Designing a minibinder against prefoldin subunit 4

A helical surface crowded with charged side chains is an awkward thing to bind. Water already serves those charges well, so a binder must make up for any water it displaces while finding enough nonpolar surface to bury. That is the problem posed by prefoldin subunit 4 from Ostreococcus.

Target sequence: MSAAKEVTWEDQQRICAFSRMNARAHEINSEIKHKEKQIDDLDEASTELAVNDEDDACVLMGECFVKMDNEQAEAKVEAMLTRERAALEALKGERKVLREGMEELKKKLYERLGNSINLEE

Starting design, a 77-residue minibinder: SPLSPEEREERQREVSQKRNEALLDFLQGNDGTPTLEAVEAYKAKLRQIFAEGGADDEEIEEQLFANASFAQSLADQ

Backbone model:
């Protein structure tokens, strides 16, 4: 067994950065699940609008349903889908950056400290 | 003439390395709540990195959104 290396200030800063990145990655995973649910709900609303016999439809906007004609409702739902899908892709992009940064920190810390450190993800 | 596949891959690795270094520097320099000035300086560094890597303005905006959201969220706390 190699002699344990003393943890330097720089090592401590890397561990702290890893921990902050990991916490954000967990938040992002929850946000992704929420966005996926929102997109599924909007897709269902789009399907319901396609078969709506009425002149009007109610669209959920924030905490309220807002009544509008079917053409306006379809356009609104499509705009919301576009926006939410773009937001989902942005979250996935941020997660990728964090994972890549976390992997680099892990490699540097493992090379320095070996098995004396355990980085929980 | 266009870059070879090997040259493009090396450029991409350099961009990724610089991006990761910039994030680490930002986190180490801002161990509490970062100021708006610090976040804007970090964004400016990212813009420079992506531009030097060959990204056009549209790609830079997309990369900034993906890469700066974390820093912005820290400042918003």
């Amino acid at each position: 067994m190699s002699a344990a290396k003393e943890v330097t200030w720089e090592d401590q800063q890397r561990i702290c950065a890893f921990s902050r990145m990991n916490a954000r990655a967990h938040e992002i995973n929850s946000e992704i699940k929420h966005k996926e649910k929102q997109i599924d709900d909007l897709d269902e609303a789009s399907t319901e609008l396609a078969v709506n016999d009425e002149d009007d439809a109610c669209v959920l906007m924030g905490e309220c349903f807002v009544k509008m004609d079917n053409e306006q409702a379809e356009a609104k739902v499509e705009a919301m889908l576009t926006r939410e899908r773009a937001a989902l892709e942005a979250l996935k992009g941020e997660r990728k950056v964090l994972r890549e940064g976390m992997e680099e920190l892990k490699k540097k810390l493992y090379e320095r400290l070996g098995n004396s450190i355990n980085l929980e993800e | 003439s266009p870059l070879s596949p090997e040259e493009r891959e090396e450029r991409q690795r350099e961009v990724s390395q610089k991006r990761n270094e910039a994030l680490l520097d930002f986190l180490q320099g801002n161990d509490g709540t970062p100021t708006l000035e610090a976040v804007e300086a970090y964004k400016a560094k990212l813009r420079q990195i992506f531009a030097e890597g060959g990204a056009d303005d549209e790609e830079i905006e997309e990369q900034l959104f993906a890469n700066a959201s974390f820093a912005q969220s820290l400042a918003d706390q």

Every structure and binding effect here comes from computation, not measurement. Each mutant is made from the best binder so far, the working design, and compared with it. The starting design has no reliable predicted position on the target.

With L27Y, the binder is predicted to grip the target about the same. The new tyrosine, in the binder's first helix, lies against the target's Met21 and Leu98 and makes a backbone hydrogen bond with its Arg20. These plausible contacts bring no clear advantage, so Leu27 stays.

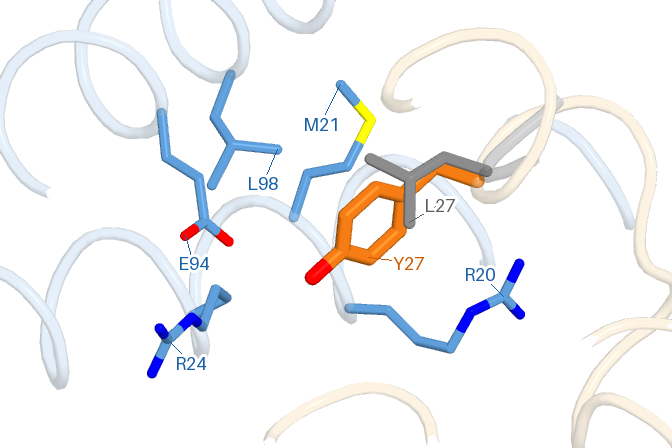
L27Y near target Arg20, Met21 and Leu98 (blue), with the old side chain gray, the new one orange and the old binder laid onto the new pose. Each close-up shows one of several predicted models, with close polar atoms joined by dashes; the discussion ignores those that don't recur across predictions.

When L27Q is assessed, the binder is predicted to underperform the working design. Neither version settles convincingly on the target, so there are no contacts to explain why a polar amide fares worse than leucine. The edit is dropped.

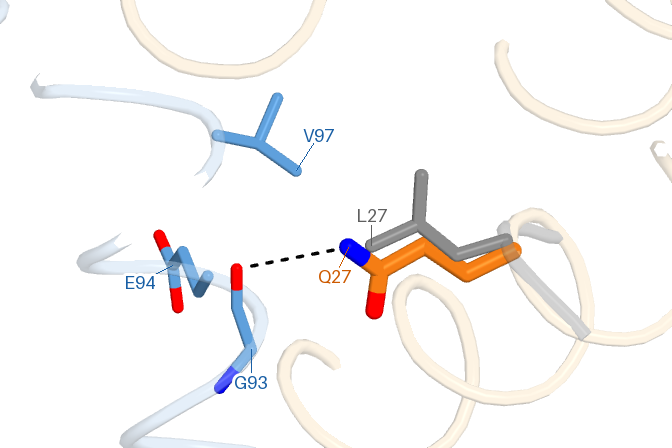
L27Q near target Gly93, Glu94 and Val97, with the old binder laid onto the new pose.

As long as Q28M is included, the binder is expected to outbind the working design by a wide margin. It now takes a defined position, with Met28 of its first helix resting against the target's Glu10, Gln13 and Arg14. Those residues have polar tips but hydrocarbon stems, and a flexible, nonpolar methionine probably fits along the stems better than glutamine does. This mutant becomes the working design.

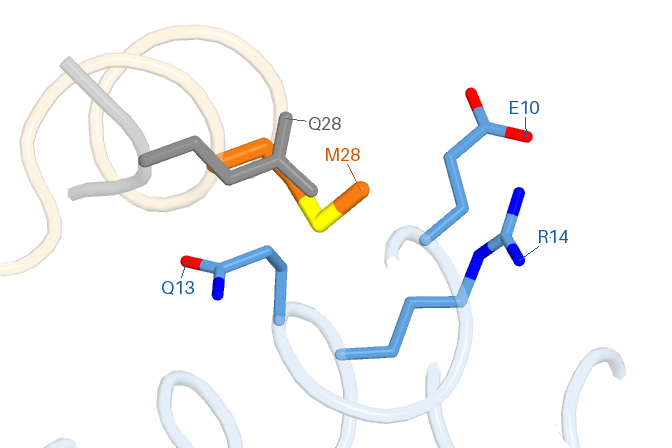
Q28M beside target Glu10, Gln13 and Arg14.

The S69L mutant is predicted to bind far less avidly than the working design. Ser69, in the binder's third helix, hydrogen-bonds to the target's Glu94, and with leucine there the binder has no dependable placement. A bulky, greasy group is probably a poor neighbor for a carboxylate that needs water or a polar partner. Serine is kept.

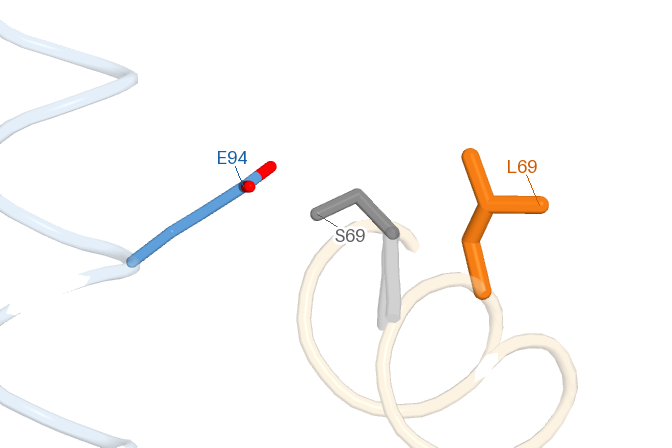
S69L beside target Glu94.

With L74I, the modelled grip is far worse. Leu74, also in the binder's third helix, leans on the target's Arg20, whereas isoleucine only grazes it. The binder's loop residues Asn30 and Asp31 lose their backbone hydrogen bonds to that arginine too. The two side chains are isomers, so shape is the likely issue: leucine branches farther from the backbone and may hold the arginine where the loop can reach it. Leucine stays.

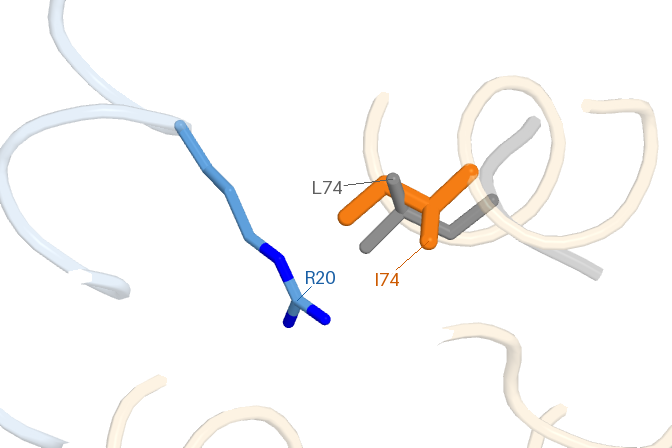
L74I beside target Arg20.

On assessment, F70W is predicted to underperform the working design. Phe70, in the binder's third helix, nestles among the target's Arg20, Met21, Arg24 and Leu98. Tryptophan instead meets the target's Ala90, Gly93 and Glu94, with the binder docked differently. The larger ring apparently does not fit the original spot, and the edit is set aside.

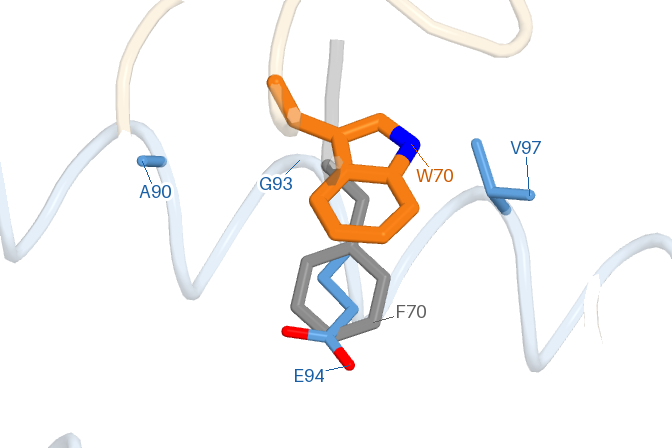
F70W near target Ala90, Gly93 and Glu94, with the old binder laid onto the new pose.

As long as it carries L74N, the binder is expected to fall far behind the working design. Its Leu74 had rested against the target's Arg20, and now no trustworthy complex emerges. A short, polar asparagine presumably cannot give the arginine's stem the same nonpolar support. Leucine is retained.

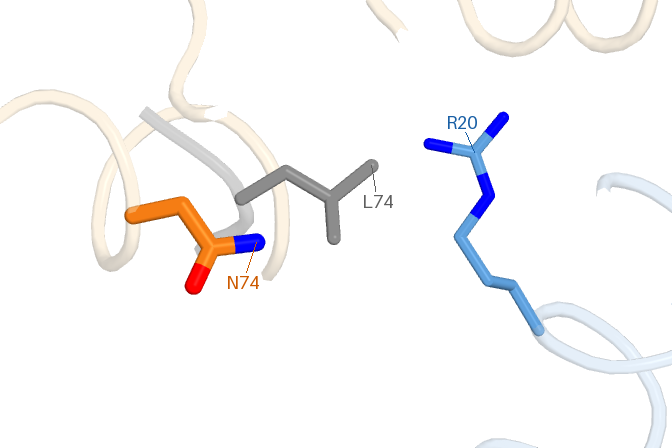
L74N beside target Arg20.

The N20E mutant should, by prediction, bind less avidly than the working design. Asn20, in the binder's first helix, only brushes the target's Val97, Glu100, Gly101 and Glu104. With glutamate the binder shifts, bringing the new residue against target Leu105 and its own Leu24 against target Arg14. Meanwhile binder Arg19 loses its salt bridge to target Glu100, and binder Leu27 and Met28 part from target Met21 and Glu10, respectively. Repulsion from the nearby target glutamates is a reasonable explanation. Asparagine stays.

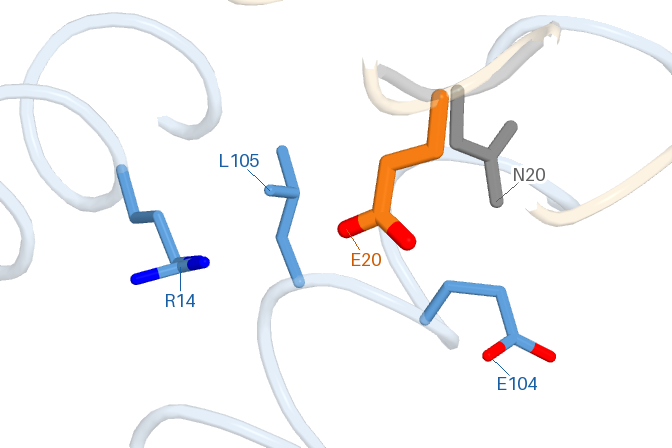
N20E near target Arg14, Glu104 and Leu105, with the old binder laid onto the new pose.

With G32N, the computed grip is about the same. Gly32, in the binder's loop, makes a backbone hydrogen bond to the target's Arg20. The mutant docks in another way, with asparagine touching target Leu105 and hydrogen-bonding to target Lys108. One arrangement seems to be traded for a comparable one, so glycine remains.

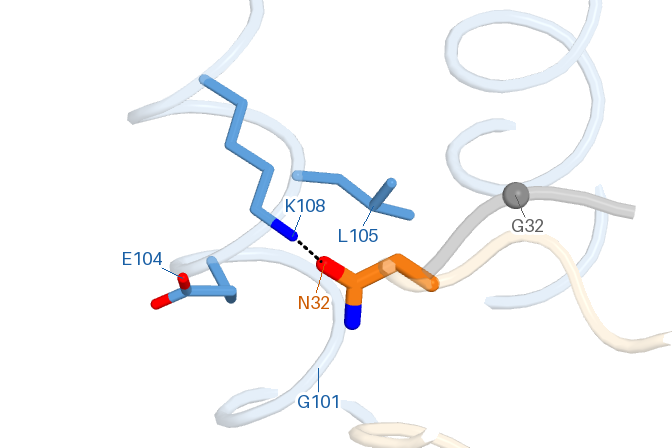
G32N near target Leu105 and Lys108, with the old binder laid onto the new pose.

When F70D is assessed, the binder falls far short of the working design in predicted binding. The ring that sat among the target's Arg20, Met21, Arg24 and Leu98 is gone, and so is any well-defined binding position. An acid might seem a natural partner for arginines, but aspartate is short and probably cannot cover the nonpolar surface beside them. The binder keeps Phe70.

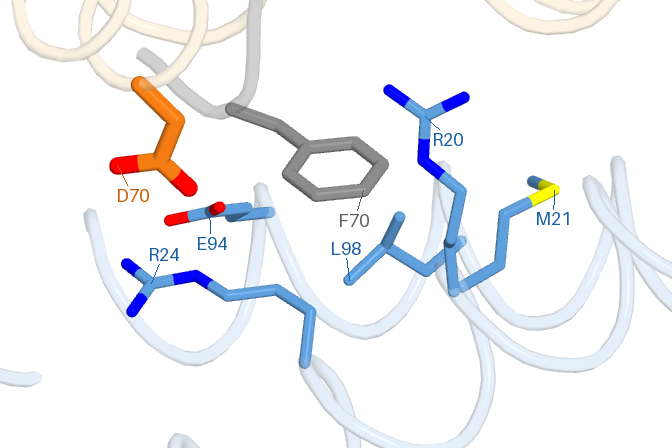
F70D laid onto the earlier design's pose, near target Arg20, Met21, Arg24 and Leu98.

As long as L24I is included, the binder is expected to far outbind the working design. Leu24, in its first helix, touches the target's Leu105. Isoleucine keeps that contact and also reaches target Gly101, although binder Met28 lets go of target Glu10. Glycine has no side chain and leaves a shallow hollow on a helix, which isoleucine's branch near the backbone may fill more snugly. The working design now carries Q28M and L24I.

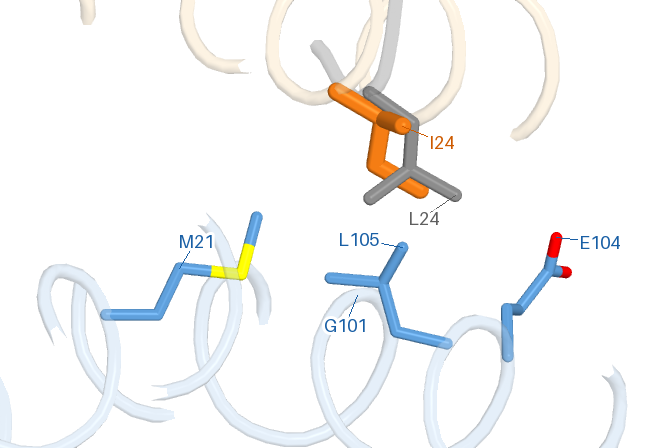
L24I beside target Met21, Gly101, Glu104 and Leu105.

The S69N mutant is predicted to bind much as the working design does. The hydrogen bond from binder Ser69 to target Glu94 gives way to glancing contact with the target's Arg24 and Glu94. That bond therefore looks dispensable, which suggests that leucine's trouble here was its bulk or greasiness. With nothing gained, serine stays.

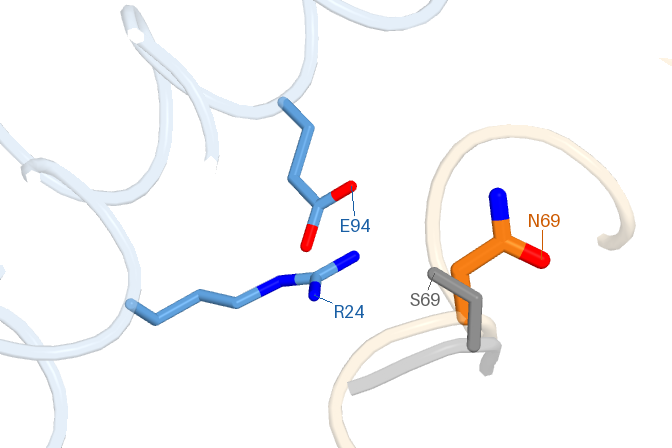
S69N beside target Arg24 and Glu94.

With L27Y, this time on the current working design, the predicted grip is far worse. The binder's Leu27 sits against target Ala17 and Met21. Tyrosine leaves Ala17, lies against the target's Arg20, Met21 and Leu98, and makes a backbone hydrogen bond with that arginine. Binder Leu23 and Phe70 gain contact with target Val97 and Glu94, respectively. However, binder Asn20 now touches target Glu100 without hydrogen-bonding to it, binder Ile24 leaves target Gly101, and binder Asn30 loses its backbone bond to target Arg20.

The larger ring probably disturbs an established fit, something the starting design did not have to lose. Leucine is kept.

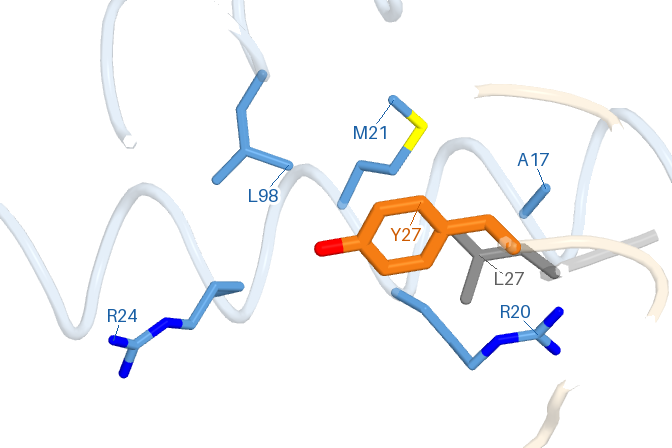
L27Y among target Ala17, Arg20, Met21, Arg24 and Leu98.

On assessment, R19H is predicted to underperform the working design. Arg19, in the binder's first helix, lies along target Val97 and forms a salt bridge with target Glu100. Histidine keeps the valine contact but loses the bridge, likely because it is shorter and mostly uncharged. Binder Ile24 also slips off target Gly101. Arginine stays.

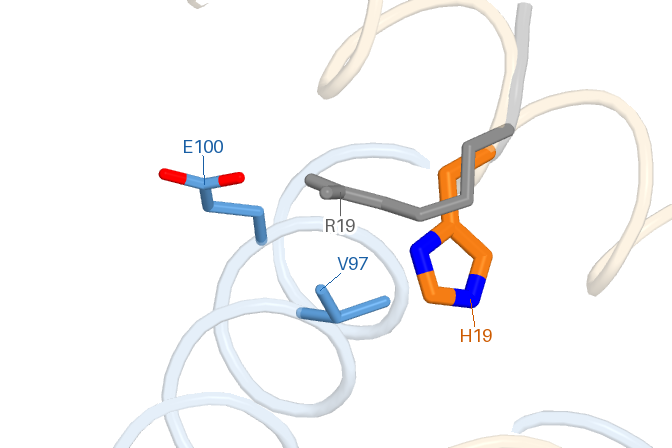
R19H beside target Val97 and Glu100.

As long as E21Q is the only new edit, the binder is expected to track the working design closely. Neither glutamate nor glutamine at this position in the binder's first helix makes lasting contact with the target, so the charge seems to matter little. The edit is not carried forward.

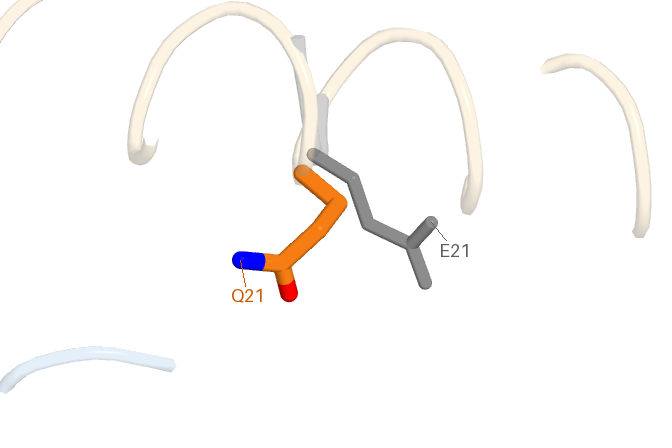
E21Q, with no target residue close enough to be drawn.

The M28Q mutant, which restores the original residue, is expected to bind far less avidly than the working design. Binder Met28 lies across the target's Gln13 and Arg14. Glutamine still touches Gln13 and adds a backbone hydrogen bond with it, but loses Arg14. Binder Asp31 also loses both its packing and its hydrogen bond with target Gln13. Methionine's nonpolar reach appears to be worth more than the added polar bond, even with Ile24 in the binder, and it is retained.

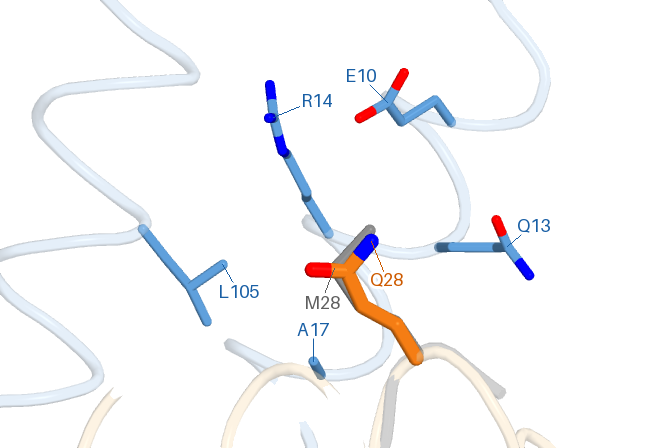
M28Q near target Glu10, Gln13, Arg14 and Ala17.

With P34G, the binder is predicted to grip far worse. Pro34, in its loop, only skims the target's Arg20, and glycine makes no persistent contact. Yet the binder shifts: its Asn20 and Asn30 lose their hydrogen bonds to target Glu100 and Arg20, respectively, and its Ile24 leaves target Gly101. Proline restricts a backbone while glycine frees it, so Pro34 probably helps by holding the loop in shape. It stays.

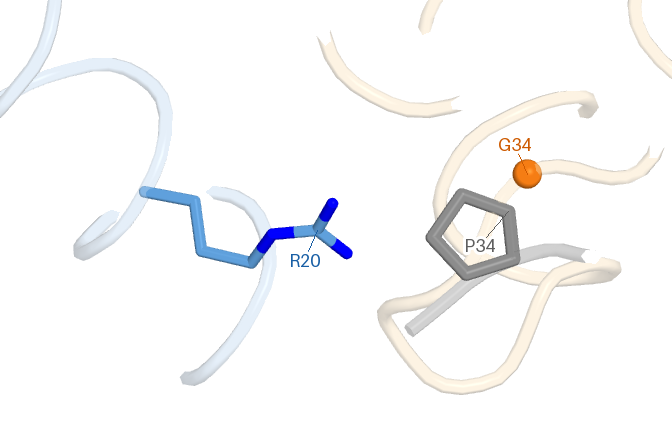
P34G near target Arg20.

When L74N is assessed with Ile24 now in the binder, predicted binding falls far below that of the working design. Asparagine gives up leucine's contact with target Arg20 and finds no steady partner. Binder Phe65 gains contact with target Ala90, but binder Asn20 and Asp31 lose their hydrogen bonds to target Glu100 and Gln13, respectively, and binder Ile24 leaves target Gly101. Removing the arginine's nonpolar support seems to unsettle the wider interface. The edit is rejected.

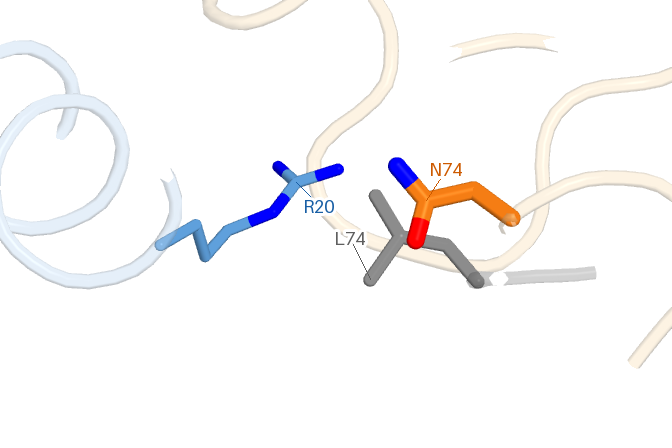
L74N near target Arg20.

As long as E37A is the only change, the binder is predicted to keep pace with the working design. This position in the binder's second helix has no sustained contact with the target as either glutamate or alanine, which likely explains the indifference. Glutamate stays.

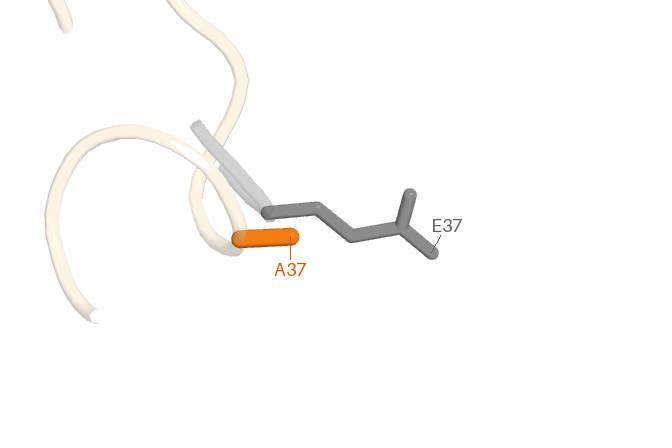
E37A, with no target residue close enough to be drawn.

The best design overall is the starting binder plus Q28M and L24I. It has a confidently modelled interface and is predicted to bind far better than the start.

Final design: SPLSPEEREERQREVSQKRNEALIDFLMGNDGTPTLEAVEAYKAKLRQIFAEGGADDEEIEEQLFANASFAQSLADQ

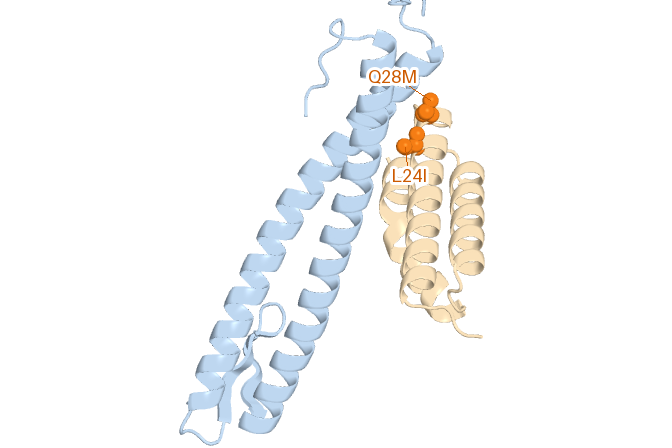
The final complex, with the target pale blue, the binder pale orange and the side chains changed by L24I and Q28M as orange spheres.

The predictions favor a binder that lays well-fitted nonpolar side chains along this target's helices, including the stems of its polar residues. On the binder's first helix, that means isoleucine at 24 against target Gly101 and Leu105, leucine at 27 against target Ala17 and Met21, and methionine at 28 across target Gln13 and Arg14. Binder Leu23 also touches target Met21, though it was never varied. On the third helix, the predictions favor phenylalanine at 70 among target Arg20, Met21, Arg24 and Leu98, and leucine at 74 against target Arg20.

Polar contacts complete the modelled interface. Binder Arg19 and Asn20 engage target Glu100, favoring a long cation and a neutral amide there. The binder's loop, from Asn30 to Gly32, makes backbone hydrogen bonds to target Arg20, probably steadied by Pro34, while its Asp31 also holds target Gln13. Binder position 69, beside target Glu94, accepts a small polar residue, either serine or asparagine.

The predictions disfavor larger rings at binder positions 27 and 70, polar replacements at 28, 70 and 74, an acid at 20, histidine at 19, leucine at 69 and glycine at 34. The edits away from the interface, at 21 and 37, change little. Within it, shape counts as well as greasiness: the same leucine-to-isoleucine swap brings a large predicted gain at 24 and a large predicted loss at 74.